Side-chain replacements in a minibinder against a Streptomyces DUF1330 protein

The starting design is an 86-residue helical minibinder that sits against a DUF1330 domain-containing protein from Streptomyces, mainly through its third and fourth helices. All structures and effects described here are computed predictions, and none has been checked by experiment.

Target sequence: MMRTSGLVPTPEQAAGLLAGEGSGEIVMVNLLKFSDRPEEYGRYEELVRERLADVGAELRWVGLVEHLVVGDPALDGWDAVALVAYPSKEAFTKMVTSGQYQEAAGYRDRGLAATVLLCCTGREGAR

Starting design: RKKLSPERKEEIREMYEEALEEYEKTGDEEPFEEFLDELAAFVDEYSDDPNGEPISTIIERLKERFGDKLTPKKAAKALMLVLFLQ

Structure prediction before any mutation:
Amino acid sequence: MMRTSGLVPTPEQAAGLLAGEGSGEIVMVNLLKFSDRPEEYGRYEELVRERLADVGAELRWVGLVEHLVVGDPALDGWDAVALVAYPSKEAFTKMVTSGQYQEAAGYRDRGLAATVLLCCTGREGAR
Amino acid sequence: RKKLSPERKEEIREMYEEALEEYEKTGDEEPFEEFLDELAAFVDEYSDDPNGEPISTIIERLKERFGDKLTPKKAAKALMLVLFLQ
């Protein structure tokens, strides 16, 4: 049985995010596996919308996973993908540590069984 | 070990916000050093790490992981991500 992910970062994962240079735009790629209470995640989405706006972040895209086309079948089971752009890592951190976000965060915790969060930067000139 | 209560988490968040406010006024990272020292001095009975490690150990792992790249501001922010990103 393969581990998928935790719901919180390890100290090493958090340190790695913040050790890098750069204050430019990032895109957080969220892989989401809903718990038996997906409506809780829906409530989180409603509440977090204003928190994203507060820090200049933008929900760029949300998609529902239809099928695993390539990959280890043990990694199947993701329900959704969300792409959220933040103007900087600082903006992301500011949102997460705000008291207003913490009210929403409980809904996220109850609505997810697993998640992966990847911090990505764009490639200049990608084709 | 005890899981952080909502009241304790809010206390930690407020301490962080005070450090951030002072940093934003002065540009000095000393408030983040003080924040980390205060949390490290809390008793080892609290943990919000899924592996059950105390908060003081989480702070030590952050300090060891960064080596000479660590600044007090980055360390404090990383701790906040560990405790509050959820």

Binder helix 3 lies along the target helix running from Pro11 to Ala19, with binder Arg61 forming a salt bridge to target Glu12. Helix 4 reaches from there to a second target patch around Phe92, Val96 and Thr97, while helix 1 touches target Thr97 to Gly99. Each step is compared with the working design, the best so far. Replacements are always in the binder.

Step 1. What Val82→Ile and Leu85→His together do to predicted binding is weaken it. In helix 4, Ile82 extends valine's contact with target Pro11 to Pro9, Thr10 and Ala14, while binder Leu81 loses Ala14. His85 keeps leucine's partners, target Pro9, Phe92 and Val96, but brings a polar ring to a nonpolar surface. Either could be responsible, and neither is kept.

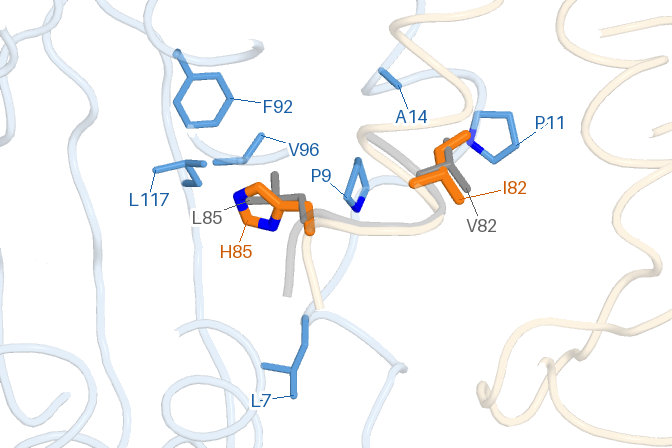
Val82→Ile and Leu85→His near target Pro9, Pro11, Ala14, Phe92 and Val96, with old side chains gray, new ones orange and target residues blue. Here and below, any dashes link polar atoms that lie close in one sampled model; the discussion ignores those that don't recur across predictions.

Step 2. With Glu17→Arg in place, modelled binding falls. Glu17 in helix 1 only grazes target Thr97 and Ser98, and arginine finds no lasting partner. Binder Arg13 and Tyr16 also lose Thr97, which suggests a loosened helix 1 edge. Glu17 stays.

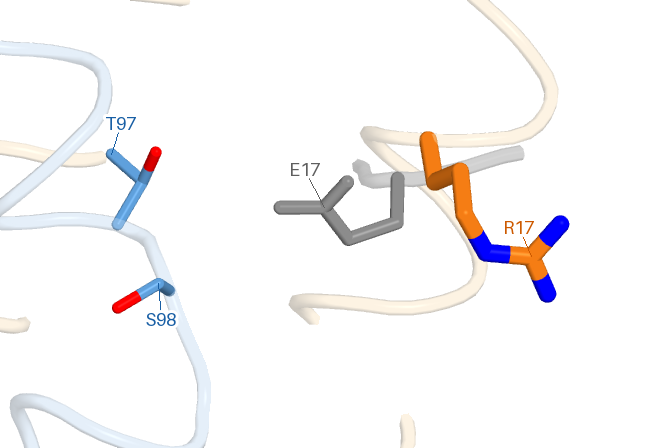
Glu17→Arg beside target Thr97 and Ser98.

Step 3. What Phe84→Glu produces, where the target is concerned, is essentially unaltered predicted binding. Glutamate at this helix 4 position keeps the packing and backbone hydrogen bond to target Gln102 and adds Thr97, although the pose shifts. The aromatic ring appears dispensable, but the working design is unchanged.

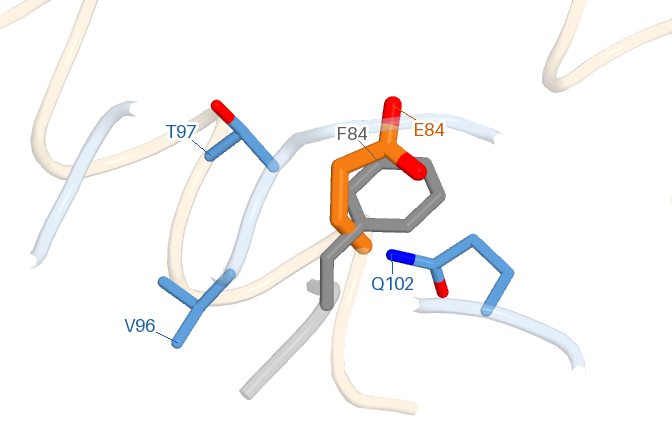
Phe84→Glu with target Val96, Thr97 and Gln102.

Step 4. Consider Glu17→Tyr with Lys74→Arg, which tends to leave computed binding alone. Tyr17 hydrogen-bonds to target Thr97. In helix 4, where lysine hardly reached the target, Arg74 bonds to the backbone of Leu18 and Ala19 and pairs with Glu21. Losses at binder Tyr16 and Phe66 may offset these gains, and the pair is dropped.

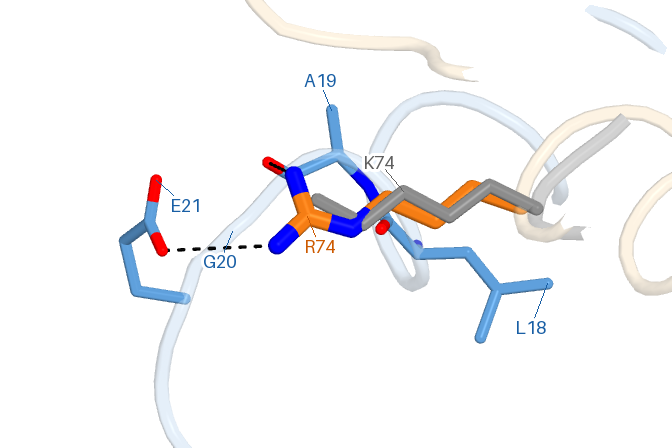
Lys74→Arg with target Leu18, Ala19, Gly20 and Glu21.

Step 5. Binding to the target under Ala78→Lys is predicted to be severely impaired. Ala78 in helix 4 rests against target Ala14, and with lysine the complex has no reliable placement. A long, charged side chain probably cannot fit where the helices approach so closely. Alanine is retained.

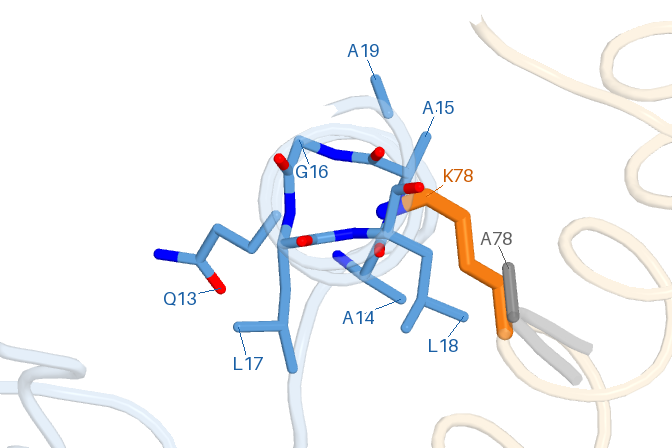
Ala78→Lys, laid onto the earlier design's pose, near target Ala14, Ala15 and Leu18.

Step 6. What Ala78→Tyr does to predicted binding is weaken it sharply. Again the contact with target Ala14 gives way to an uncertain pose. Since a neutral ring fares as poorly as lysine, size is the likely common cause, and Ala78 remains.

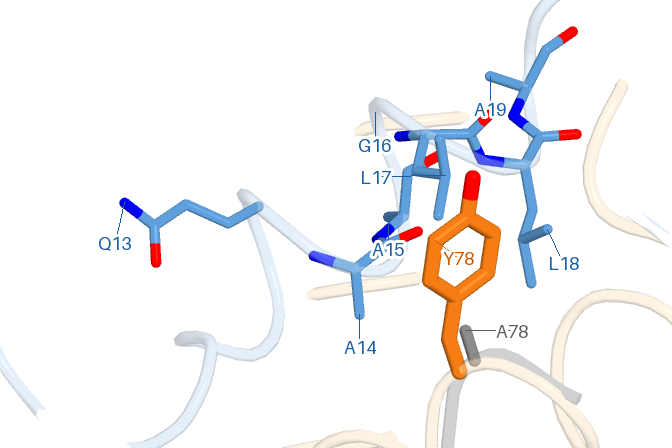
Ala78→Tyr, laid onto the earlier design's pose, near target Ala14, Ala15 and Leu18.

Step 7. With Arg13→Gln in place, modelled binding stays about level. Arginine in helix 1 lies across target Thr97, Ser98 and Gly99, whereas the shorter glutamine just brushes them. That packing seems to contribute little here, or is compensated by binder Leu62 gaining target Glu12 and Ala15. Arg13 is kept.

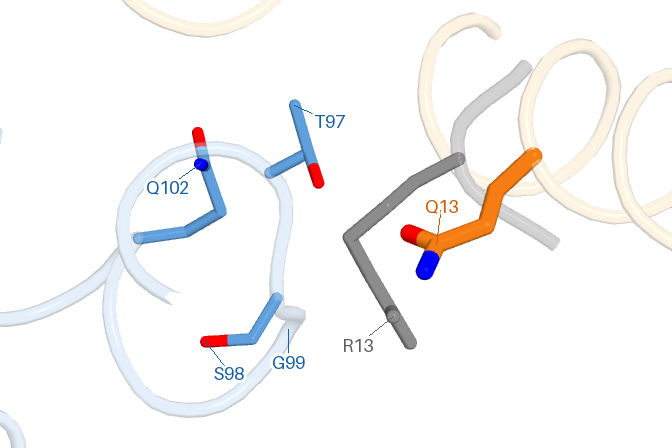
Arg13→Gln near target Thr97, Ser98, Gly99 and Gln102.

Step 8. What Pro6→Glu produces is tighter predicted binding, and this becomes the working design. Neither residue, early in helix 1, holds a steady target contact. Binder Leu62 gains target Glu12 and Ala15, and binder Lys74 bonds to the Leu18 backbone, but both also happen in steps 3 and 7 without benefit. The contacts therefore do not explain the gain.

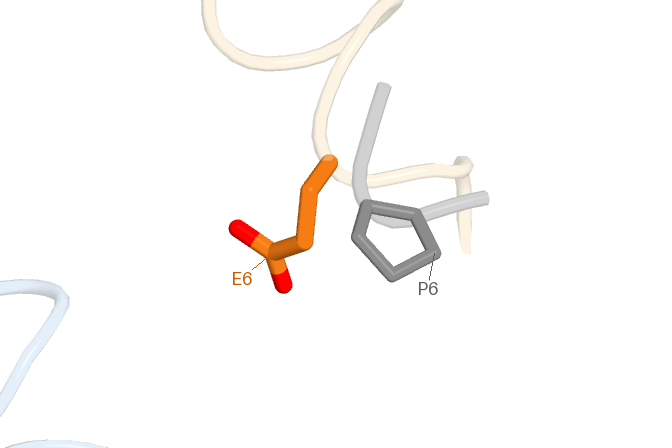
Pro6→Glu, with no target residue close enough to be drawn.

Step 9. Consider Leu70→Phe, which tends to worsen computed binding. In the loop before helix 4, both residues touch target Ala15, so the larger ring gains no partner, while binder Gln86 loses target Ala105. The ring may fit less well, though the contacts give no clear cause. Leu70 stays.

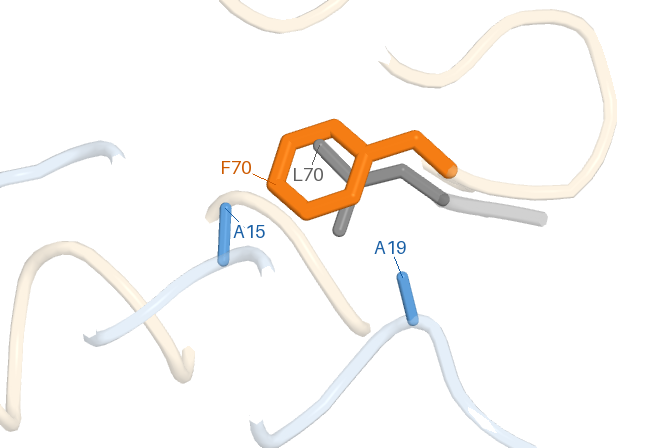
Leu70→Phe beside target Ala15 and Ala19.

Step 10. Binding to the target under Val82→Ile alone is predicted to be impaired. Isoleucine keeps target Pro11 and adds Ala14, but binder Leu81 loses Ala14, as in step 1. The extra methylene group apparently crowds its neighbour off the target, and valine is retained.

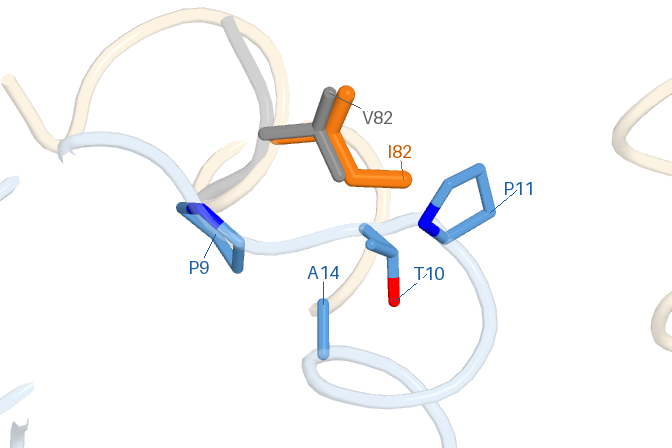
Val82→Ile with target Pro9, Thr10, Pro11 and Ala14.

Step 11. What Arg61→Pro and Leu70→Ala do to predicted binding is weaken it greatly. Arg61 had supplied the salt bridge to target Glu12 and Leu70 had covered Ala15, and no dependable pose remains. Proline may also distort helix 3, but the two effects cannot be separated. Both are discarded.

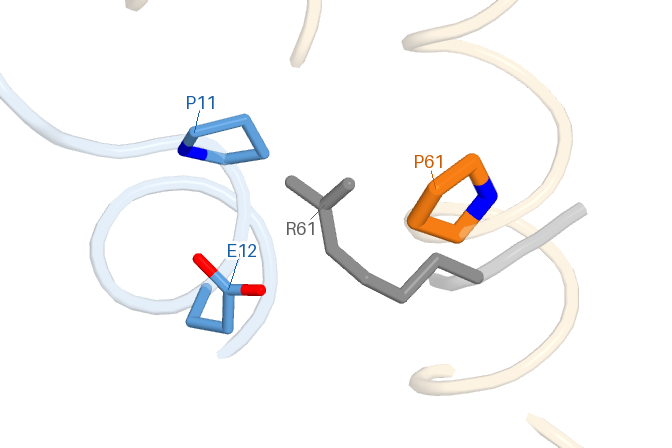
Arg61→Pro near target Pro11 and Glu12.

Step 12. With Phe84→Leu in place, modelled binding rises, and the replacement is carried forward. Leucine trades packing on target Gln102 for Thr97 while keeping the backbone hydrogen bond. Binder Arg13 now bonds to the Thr97 backbone and Glu6 reaches Gln102, although Leu81 leaves Phe92 and Val96. Glutamate also reached Thr97 without a gain, so a compact nonpolar group may be what suits this site.

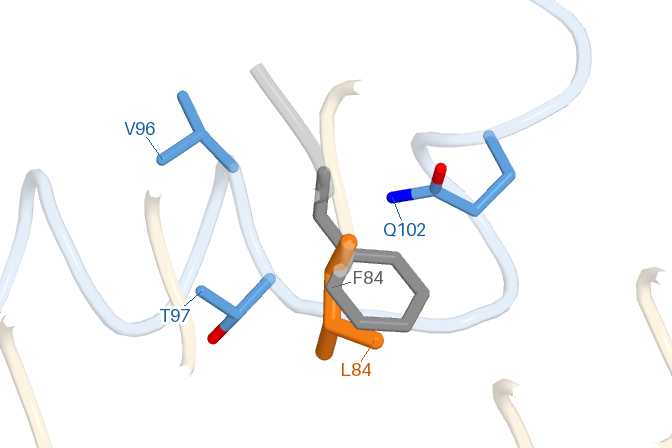
Phe84→Leu with target Val96, Thr97 and Gln102.

Step 13. What Leu84→Ile produces is practically unaltered predicted binding. Isoleucine lies against target Thr97 and Gln102 without the backbone hydrogen bond. This suggests that aliphatic packing matters more here than that bond or the exact branching. Leu84 stays.

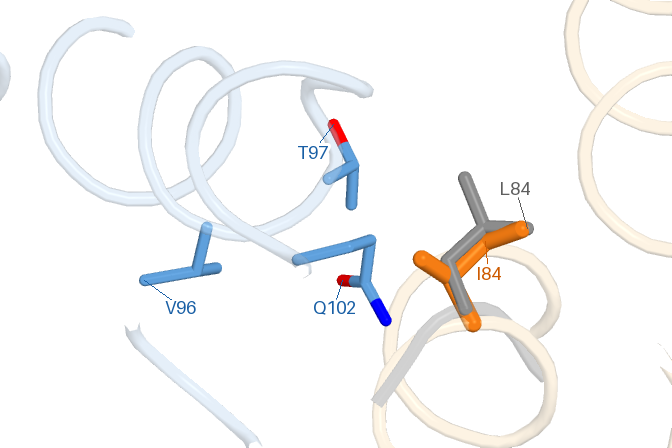
Leu84→Ile with target Val96, Thr97 and Gln102.

Step 14. Consider Arg65→Met, which tends to worsen computed binding markedly. Arginine in helix 3 lies against target Glu12. Methionine touches Ala15 as well, but the pose shifts and binder Leu62 loses both residues. A positive charge beside Glu12 may help hold the helix in register, and Arg65 is kept.

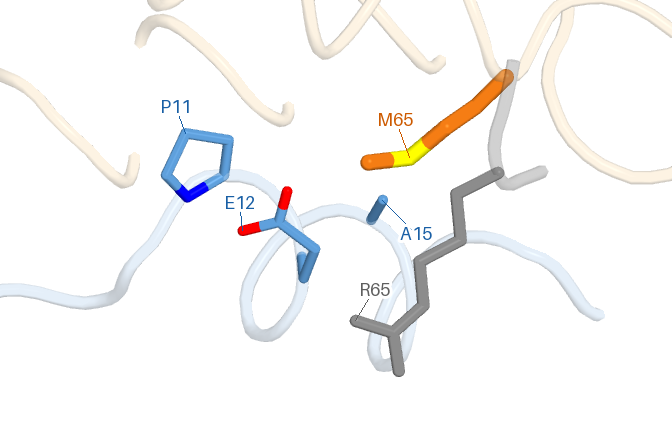
Arg65→Met near target Pro11, Glu12 and Ala15, with the old binder laid onto the new pose.

Step 15. Binding to the target under Arg13→Tyr with Arg65→Tyr is predicted to be strongly impaired. Tyr13 moves the hydrogen bond from the backbone of target Thr97 to that of Gly99, and Tyr65 spreads from Glu12 to Ala15 and Gly16. The pose shifts and binder Leu62 again loses Glu12 and Ala15. The resemblance to step 14 points to position 65, without excluding Tyr13. Neither is adopted.

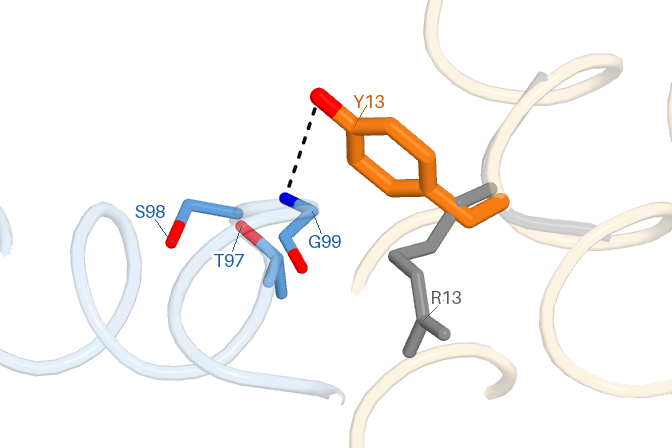
Arg13→Tyr near target Thr97, Ser98 and Gly99, with the old binder laid onto the new pose.

Step 16. What Ile55→Leu and Leu83→His do to predicted binding is weaken it. These positions in helices 3 and 4 have no steady target contact before or after, and only the packing of binder Glu6 on target Gln102 disappears. Disturbed packing within the binder is possible, but the interface offers little explanation. The pair is dropped.

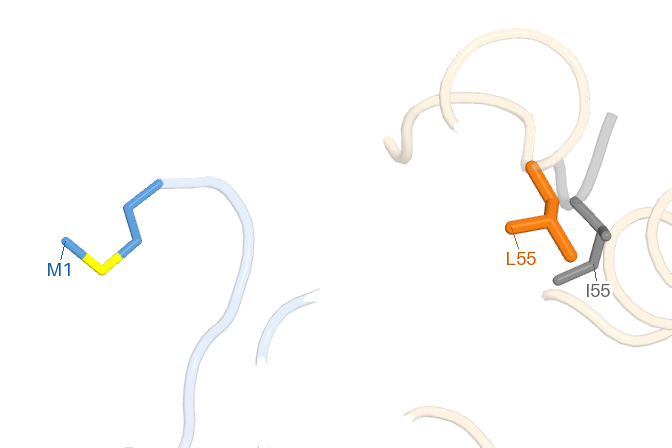
Ile55→Leu with target Met1.

Step 17. With Asp49→Gly and Lys77→Met in place, modelled binding rises, and both enter the working design. Loop position 49 makes no lasting target contact either way. In helix 4, Met77 extends lysine's contact with target Leu18 to Glu90 and Thr93, and binder Lys73 forms a salt bridge with Glu90. A flexible nonpolar chain plausibly suits Leu18, but the glycine could equally contribute.

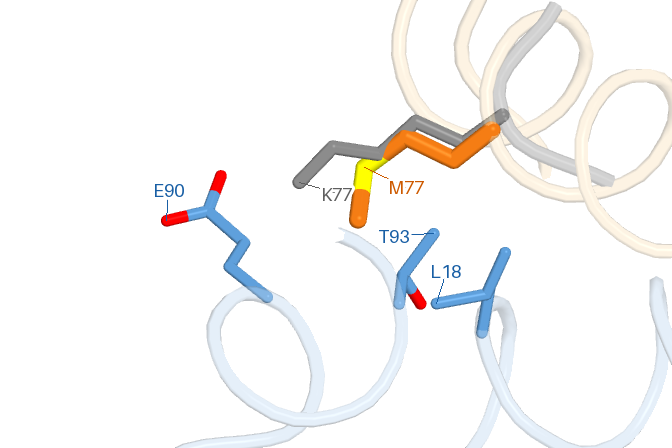
Lys77→Met with target Leu18, Glu90 and Thr93.

Step 18. What Met77→Glu and Leu84→Ile produce is nearly unaltered predicted binding. Ile84 keeps target Thr97. Glu77 retains Leu18 but sets a negative charge near target Glu90, and the salt bridge from binder Lys73 is lost. The absence of a clear penalty cautions against crediting methionine or that bridge for step 17. The working design stands.

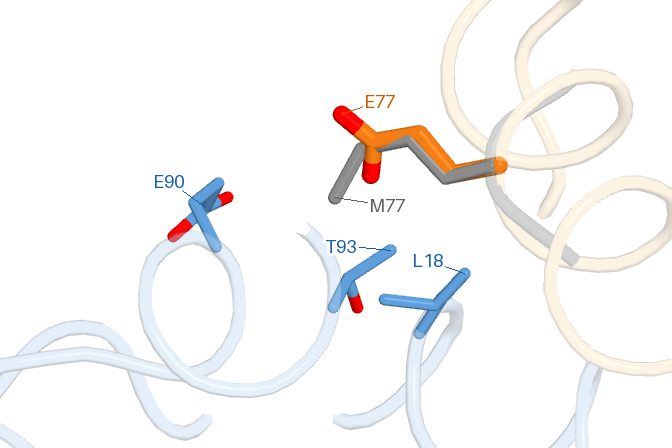
Met77→Glu with target Leu18, Glu90 and Thr93.

Step 19. Consider Phe66→Tyr with Leu85→Phe, which tends to leave computed binding alone. Tyr66 in helix 3 keeps target Ala15, Gly16 and Ala19 and adds a hydrogen bond to the Glu12 backbone. Phe85 keeps Pro9, Val96 and Tyr101, exchanging Val8 for Phe92 and Arg108. Both sites seem to have room for these rings, but the pair is not adopted.

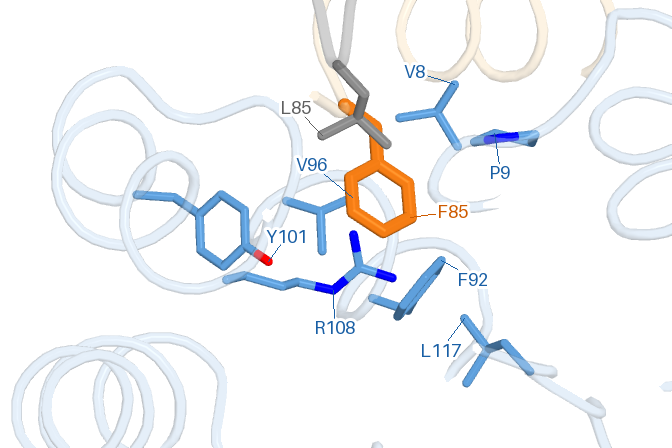
Leu85→Phe among target Val8, Pro9, Phe92, Val96, Tyr101 and Arg108.

The best design overall comes from step 17 and carries Pro6→Glu, Asp49→Gly, Lys77→Met and Phe84→Leu. Its predicted binding is far better than that of the start, and its confidently modelled interface includes a hydrogen bond from binder Glu6 to target Gln102.

Final design: RKKLSEERKEEIREMYEEALEEYEKTGDEEPFEEFLDELAAFVDEYSDGPNGEPISTIIERLKERFGDKLTPKKAAMALMLVLLLQ

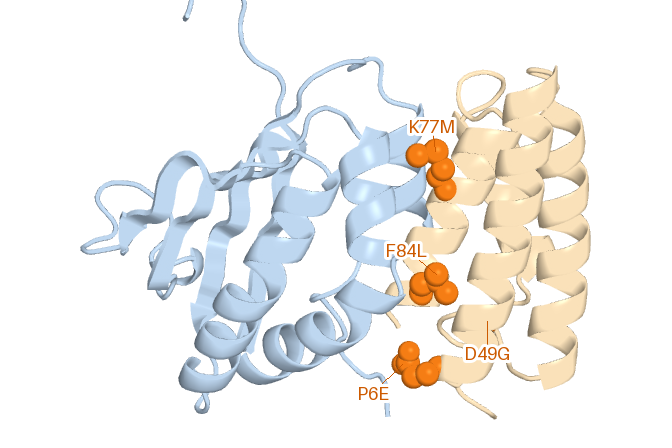
The whole final complex, with the target pale blue, the binder pale orange and side chains that differ from the start shown as orange spheres.

The predictions favor a close, largely nonpolar fit along target Pro11 to Ala19, carried by binder Ile58, Leu62, Phe66, Leu70, Ala78, Leu81 and Val82, with Arg61 and Arg65 beside the acidic Glu12. On the second patch they favor leucine or isoleucine at binder position 84 against target Thr97, and a large hydrophobic residue at 85 against Pro9, Val96 and Tyr101. Glu6 and the Gly49 and Met77 pair are also favored, for less certain reasons, while position 77 appears tolerant. They argue against bulk at 78, even modest enlargement at 82, phenylalanine at 70, arginine at 17 and removal of Arg65, and they warn against proline within helix 3, although that was tried only in combination. Against this target, added contacts count for little in the models if they displace neighbouring side chains.